Edits to a minibinder against a HIT domain-containing protein

Let's begin with the surface the binder covers. Our target is a HIT domain-containing protein, and the site spans several strands, nearby loops and some helical residues. It is rich in charged side chains of both signs, with a few aromatic and aliphatic ones among them.

Here is the target sequence: MDNSKKIYETENFIVEAHGKPFITRTEGGHIRIRIKDLSITDRTKIEPKVAIELARLTMIVGKAFEIAMNNRGIEVVKINYQDMGNWAYKKNELPYLHIHVFGRAKNSLKQPFPESVYLPDRKTGFYDNFESLNDEDITEIQKQIGIVEREDKYNVENWHL

And here is the starting binder, 84 residues long: SDFDTPDEQEDLIRLLQLTIERMGAGVTDDQIRAAAAEALAQADDNDEDEAIVRSVGRLLEESVGNSEGEFNRAAGEVMDELSR

Structure prediction before any mutation:
């Protein structure tokens, strides 16, 4: 497997620290939210209840990720959310639904903020020394997810979940 | 992908065998291995494990008529179970 590490799980989604990140941990890090049913190609194919689940999940994860990385000494100032899937088309295939959740650190050198995140083909070698979120990052993110999900705003009954 | 070494490729084969077993499908081990080999030959560094597994599903539909949709759903379940 690609060494992605599970952070959190909901009924239809897995939250993972990306094993081959597009943003190195010291410049913000990379979480992936993946649908469990790999037959689902994009967000237009999910049922309304699953869409609501995803919306709630991305809000919780994004807030938790920003807080956690700042607590870990990495000054993330913005979270980017991108469900691209473009690279499947290089092989003439349909994608599966997954959302990249990028931490954007203020003083990033390889991928300067506030520019759009630079995402060249892996063949360029741009990502070769990028580091995944480490175990201490993941522990702090899990802690912050636990705190954020218990806020009144995120009570599952209010989301009809 | 994490399917670069012989041991990692056998991990892929085991995942695919479990997927086919879950489906109750009549796909043979030789057919699974042939599809896996072709999917890996087509793969590049941009492909995630899920993309490679989905490529196998497509190849099995093309070669032996196995349902790609049911394969993809079952494979997702197996991947999640193996990651626990």
């Amino acid at each position: 497997m690609d060494n992605s590490k599970k952070i959190y799980e909901t009924e239809n989604f897995i939250v993972e620290a990306h094993g081959k990140p597009f943003i190195t941990r010291t410049e913000g890090g990379h979480i992936r939210i993946r649908i469990k049913d790999l037959s689902i190609t994009d967000r237009t194919k999910i049922e309304p209840k699953v869409a609501i689940e995803l919306a709630r999940l991305t809000m919780i994860v994004g807030k938790a990720f920003e807080i956690a990385m700042n607590n870990r000494g990495i000054e993330v100032v913005k979270i980017n959310y991108q469900d691209m899937g473009n690279w499947a088309y290089k092989k003439n295939e349909l994608p599966y639904l997954h959302i990249h959740v990028f931490g954007r650190a203020k003083n990033s050198l390889k991928q300067p903020f506030p520019e759009s995140v630079y995402l060249p083909d892996r063949k360029t070698g741009f990502y070769d020394n990028f580091e995944s979120l480490n175990d201490e990052d993941i522990t702090e993110i899990q802690k912050q997810i636990g705190i954020v999900e218990r806020e009144d705003k995120y009570n599952v009954e209010n989301w009809h979940l | 992908s994490d399917f670069d070494t012989p041991d990692e490729q056998e991990d892929l084969i085991r995942l695919l065998q479990l997927t086919i077993e879950r489906m109750g499908a009549g796909v043979t081990d030789d057919q699974i291995r042939a599809a896996a080999a072709e999917a890996l030959a087509q793969a590049d560094d941009n492909d995630e494990d899920e993309a490679i597994v989905r490529s196998v599903g497509r190849l099995l539909e093309e070669s032996v008529g196995n349902s790609e949709g049911e394969f993809n759903r079952a494979a997702g379940e197996v991947m999640d179970e193996l990651s626990r």

Every structure and every change in binding here is computed by a model that judges predicted interfaces, and none is measured. Each mutant is built on, and compared with, the best design so far, which I call the baseline.

1. We start with G69H, in the binder's fourth helix, where the glycine just grazes target S39. Predicted binding is sharply reduced, and the starting design remains the baseline. The mutant cannot be placed on the target with confidence, so we have no new contacts to read. Perhaps the histidine ring fits poorly beside this target loop.

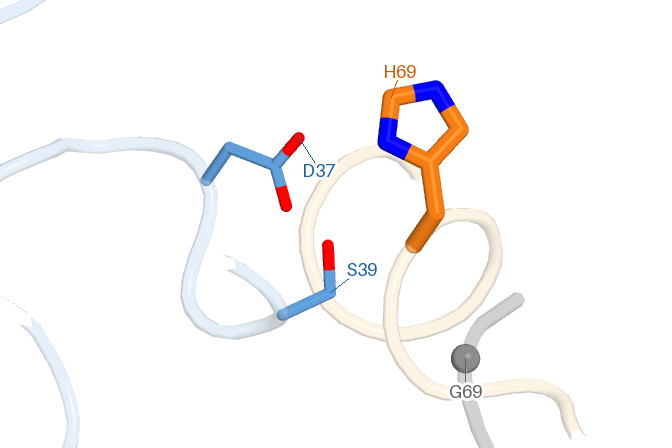
G69H laid onto the earlier design's pose, with the old side chain gray, the new one orange, and target D37 and S39 blue. Here and below, any dashes link polar atoms that lie close in one sampled model; some don't hold up in repeat predictions, and the text doesn't count them.

2. E50D shortens a glutamate in the binder's third helix. That glutamate forms salt bridges with target R32 and R34, hydrogen-bonds to Y96, and rests against R34, L38 and Y96, with the target's acidic D2 and E16 nearby. The edit is expected to reduce affinity greatly, so E50 stays. No reliable bound arrangement emerges. Since the charge is the same, the likely problem is reach: aspartate is one methylene shorter.

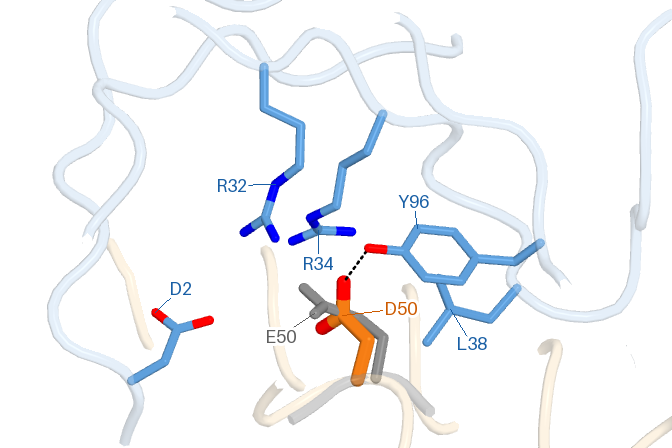
E50D with target D2, R32, R34, L38 and Y96.

3. E48D makes the same substitution in the binder loop just before that helix. Here the glutamate pairs with target R32 and hydrogen-bonds to H18 and Y96. Predicted binding is greatly improved, and this mutant becomes the baseline. The aspartate gives up H18, keeps the bonds to R32 and Y96, and now also lies against the tyrosine. The shorter side chain may let the loop sit more snugly. Notice how differently the same substitution fares two residues apart.

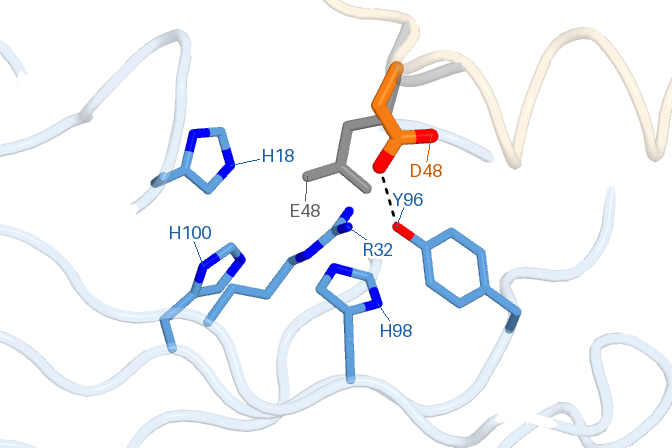
E48D with target H18, R32, Y96, H98 and H100.

4. With S55R we return to the third helix, where the serine hydrogen-bonds to target K91 and E93. This edit is expected to enhance affinity, and we carry it forward. The arginine lies along both residues and forms a salt bridge with E93, while binder D44 gains one with K91. These gains plausibly outweigh the like charges now close together: binder R55 with target K91, and binder D47 with target E93.

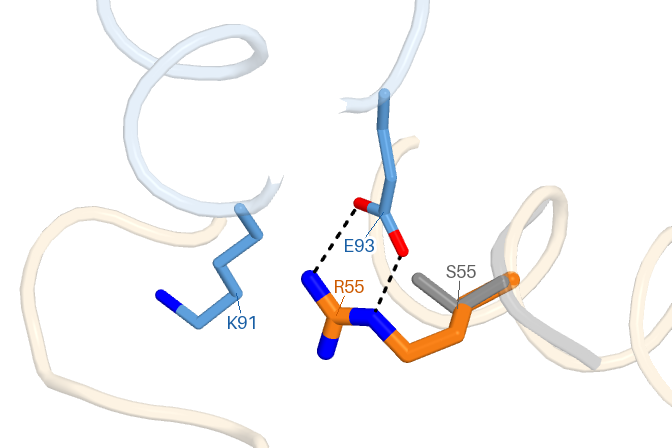
S55R beside target K91 and E93.

5. Near the binder's N-terminus, D2A replaces an aspartate that touches the target's own D2 and hydrogen-bonds to its backbone. Predicted binding is essentially unchanged, and the baseline stands. The alanine makes no lasting contact. Losing a hydrogen bond may roughly cancel the benefit of removing repulsion between the acids.

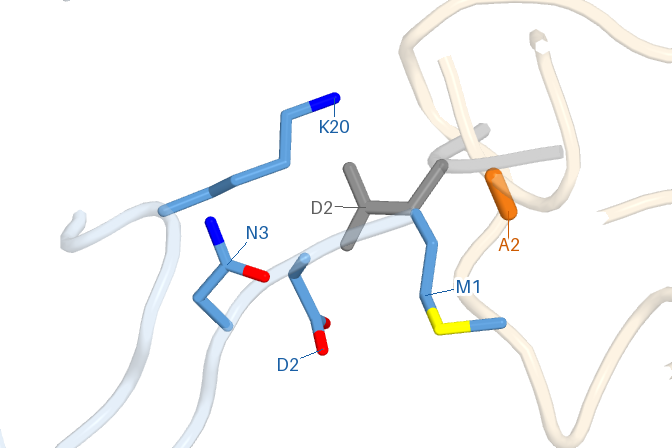
Binder edit D2A with target M1, D2, N3 and K20.

6. L82I changes a leucine late in the fourth helix that has no persistent contact with the target. Expected affinity stays about where it was, so we keep leucine. Isoleucine does not engage the target either, which probably explains why the swap matters so little.

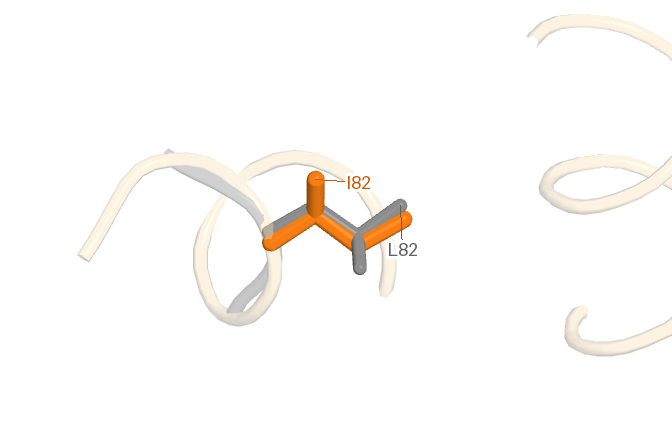
L82I, with no target residue near enough to draw.

7. R84Q removes the side-chain charge from the binder's last residue, which in this baseline only brushes target K6. We see no real change in predicted binding, and R84 remains. The glutamine makes glancing contact with target K6 and E9, so this end of the chain seems to contribute little.

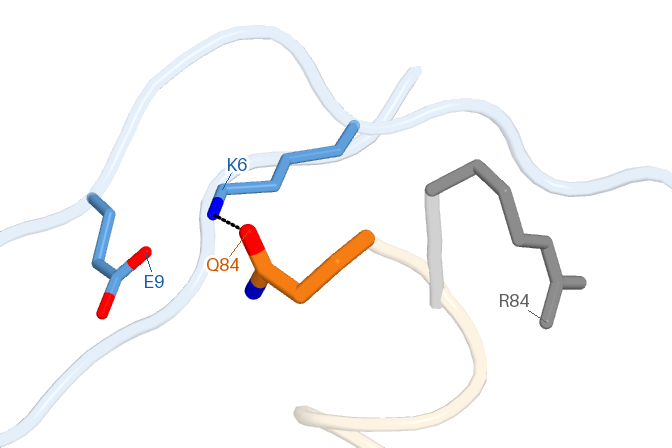
R84Q near target K6 and E9.

8. G76D puts an acid in the fourth helix, at a glycine in light contact with target K36 and L38. Predicted binding is strongly reduced, and we keep the glycine. There is no trustworthy model of this complex. You might expect aspartate to pair with the lysine, but the helix may pass too close to the target to accommodate it.

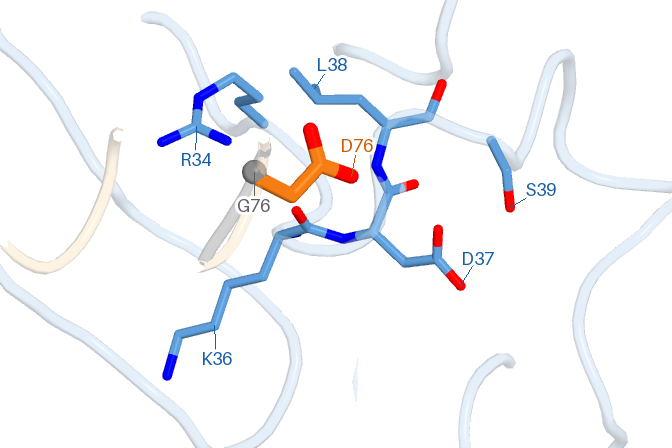
G76D laid onto the earlier design's pose, with target R34, K36, D37, L38 and S39.

9. D44E lengthens a binder loop aspartate that forms a salt bridge with target K91. The edit is expected to reduce affinity and is set aside. Glutamate keeps the bridge and presses against K91, and binder Q42 gains a backbone hydrogen bond to that lysine. However, binder D47 loses its bridge to K91, binder D45 its backbone bond to target R122, and binder R55 its packing against target E93. The extra length appears to unsettle the neighbours.

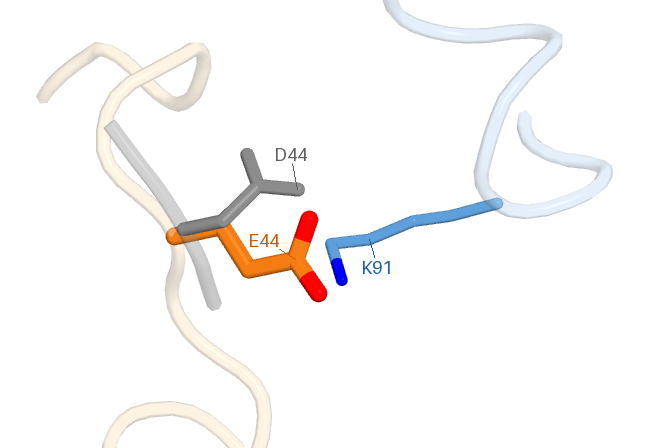
D44E beside target K91.

10. D80V, in the fourth helix, replaces an aspartate that sits against target I14 and K36 and pairs with R34. Predicted binding is improved, so V80 joins D48 and R55 in the baseline. Valine retains only the packing against K36, so the contacts alone don't explain the gain. One possibility is that a nonpolar group costs less to shield from water here than a carboxylate does.

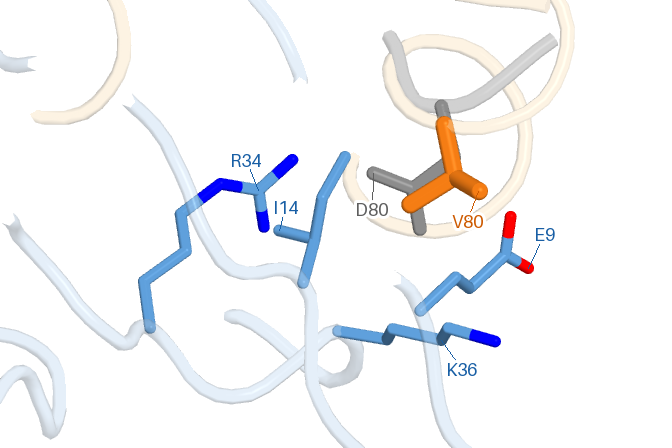
D80V with target E9, I14, R34 and K36.

11. D48K reverses the charge of the binder aspartate that pairs with target R32 and both touches and hydrogen-bonds to Y96. The result is a large reduction in predicted binding, and D48 stays. The mutant finds no convincing position on the target. Both acids tried here pair with R32, whereas lysine would probably repel it.

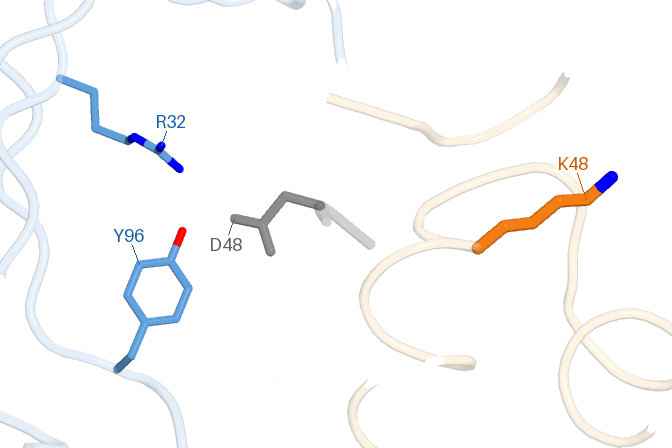
D48K laid onto the earlier design's pose, with target R32 and Y96.

12. N66I introduces a hydrophobic side chain at a binder loop asparagine that makes no regular contact with the target. Predicted binding is effectively unchanged, and we leave the baseline alone. The isoleucine finds no steady partner either, presumably because the position lies outside the interface.

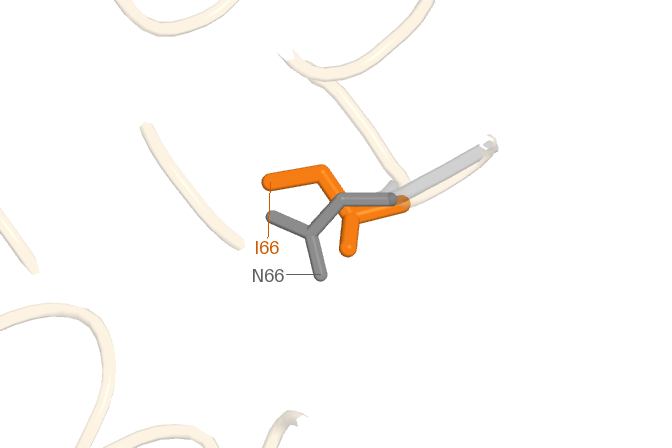
N66I, with no target residue within drawing range.

13. G69E revisits the binder glycine that skims target S39, this time with an acid. Expected affinity is about the same, so the edit is not kept. Glutamate also touches S39 only lightly. A sizeable side chain can apparently fit here, though this one gains no useful interaction.

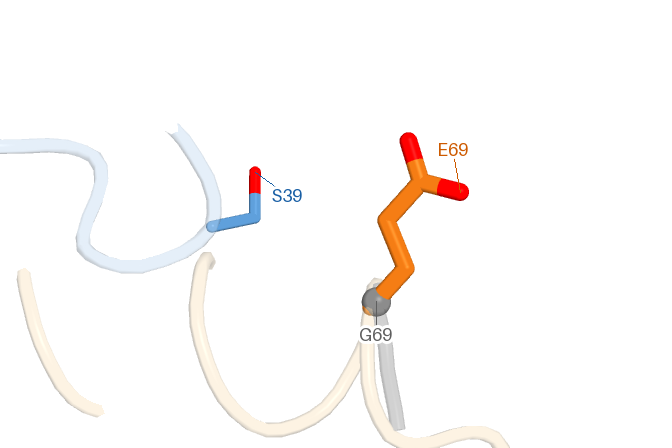
G69E next to target S39.

14. G69I tries a branched, nonpolar side chain at that same glycine, with its faint contact to target S39. Again predicted binding is more or less unchanged, and glycine stays. The contact remains marginal. With both glutamate and isoleucine tolerated, bulk alone cannot explain the histidine result. Ring shape might matter, but the contacts don't tell us.

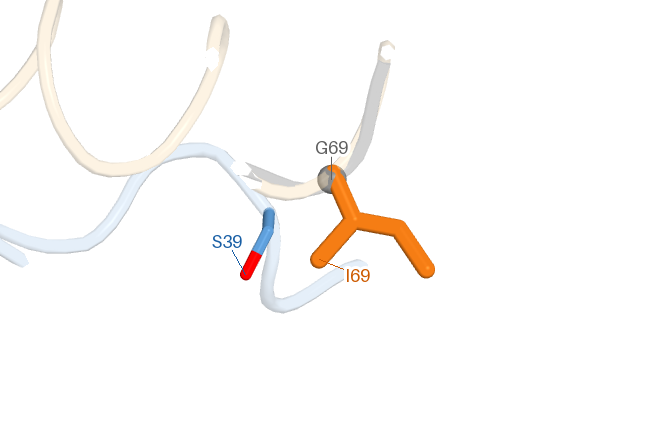
G69I next to target S39.

15. D47L replaces a binder loop aspartate that leans on target K91 and forms a salt bridge with it, makes a backbone hydrogen bond to K20, and sits near the like-charged E93. The edit is expected to reduce affinity substantially, so we retain D47. Leucine keeps only the packing against K91. Binder R55 also stops packing against target K91 and E93, although binder D2 gains contact with target N3. The aspartate probably helps organise this whole charged cluster.

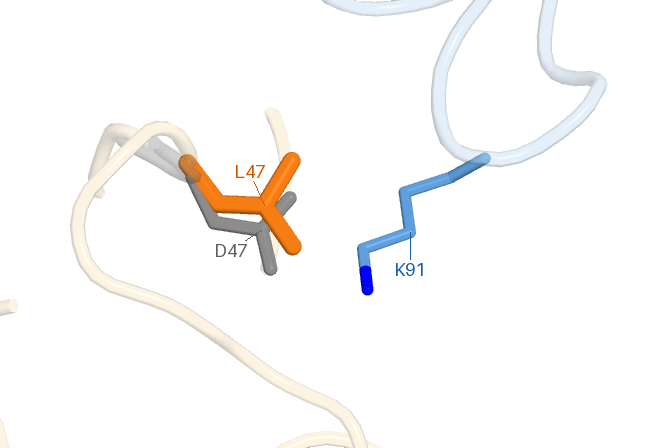
D47L beside target K91.

16. D45M changes another aspartate in that loop, one that rests on target R122 and hydrogen-bonds through its backbone to target K20. Predicted binding shows little change, and the baseline holds. Methionine lies against target R122 and K123, its backbone now bonds to R122, and binder D44 gains packing and a salt bridge with K123. The aspartate had no salt bridge to lose, which may explain the tolerance, but the added contacts bring no clear benefit.

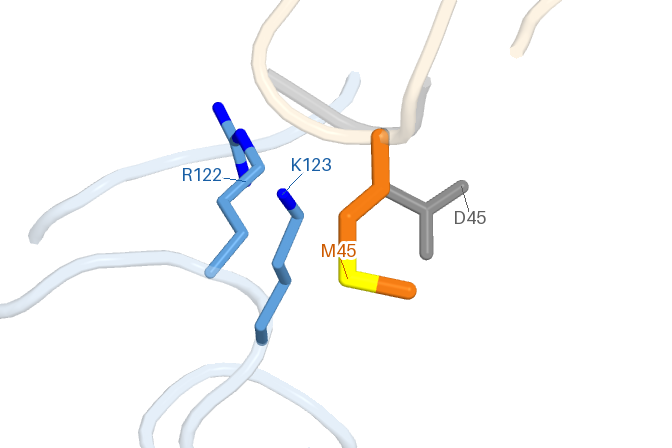
D45M with target R122 and K123.

The best design in the series therefore carries E48D, S55R and D80V. Its predicted binding is greatly improved over the start, and its interface is modelled with confidence.

Its sequence is: SDFDTPDEQEDLIRLLQLTIERMGAGVTDDQIRAAAAEALAQADDNDDDEAIVRRVGRLLEESVGNSEGEFNRAAGEVMVELSR

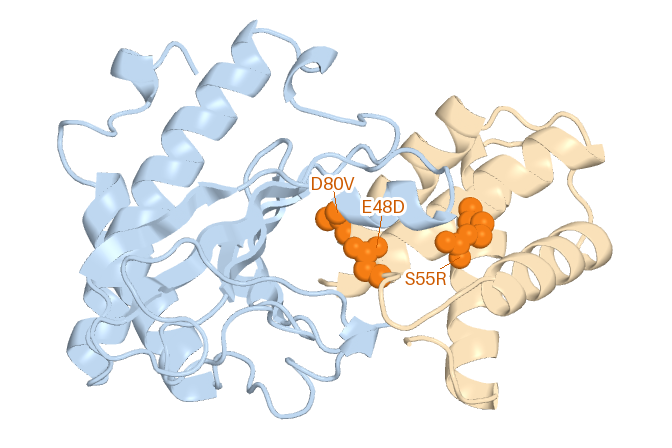
The whole final complex, with the target pale blue, the binder pale orange, and the side chains changed by E48D, S55R and D80V as orange spheres.

So what does this target want? The predictions favor acids of the appropriate length facing its R32, R34 and Y96: aspartate at binder position 48 and glutamate at 50. Around target K91 and E93, they favor aspartates at binder positions 44 and 47 and arginine at 55. Along the binder's fourth helix, they prefer glycine at 76 and valine at 80 to aspartate at either place. Binder N46, R54, R58 and R73 also make polar contacts, though no mutant tests them.

The edits tried at binder positions 2, 45, 66, 82 and 84 make little predicted difference, and 69 accepts glutamate or isoleucine. The predictions argue against histidine at 69, lysine at 48, leucine at 47, shortening E50 and lengthening D44. On this surface, they favor matching each side chain's reach as carefully as its charge.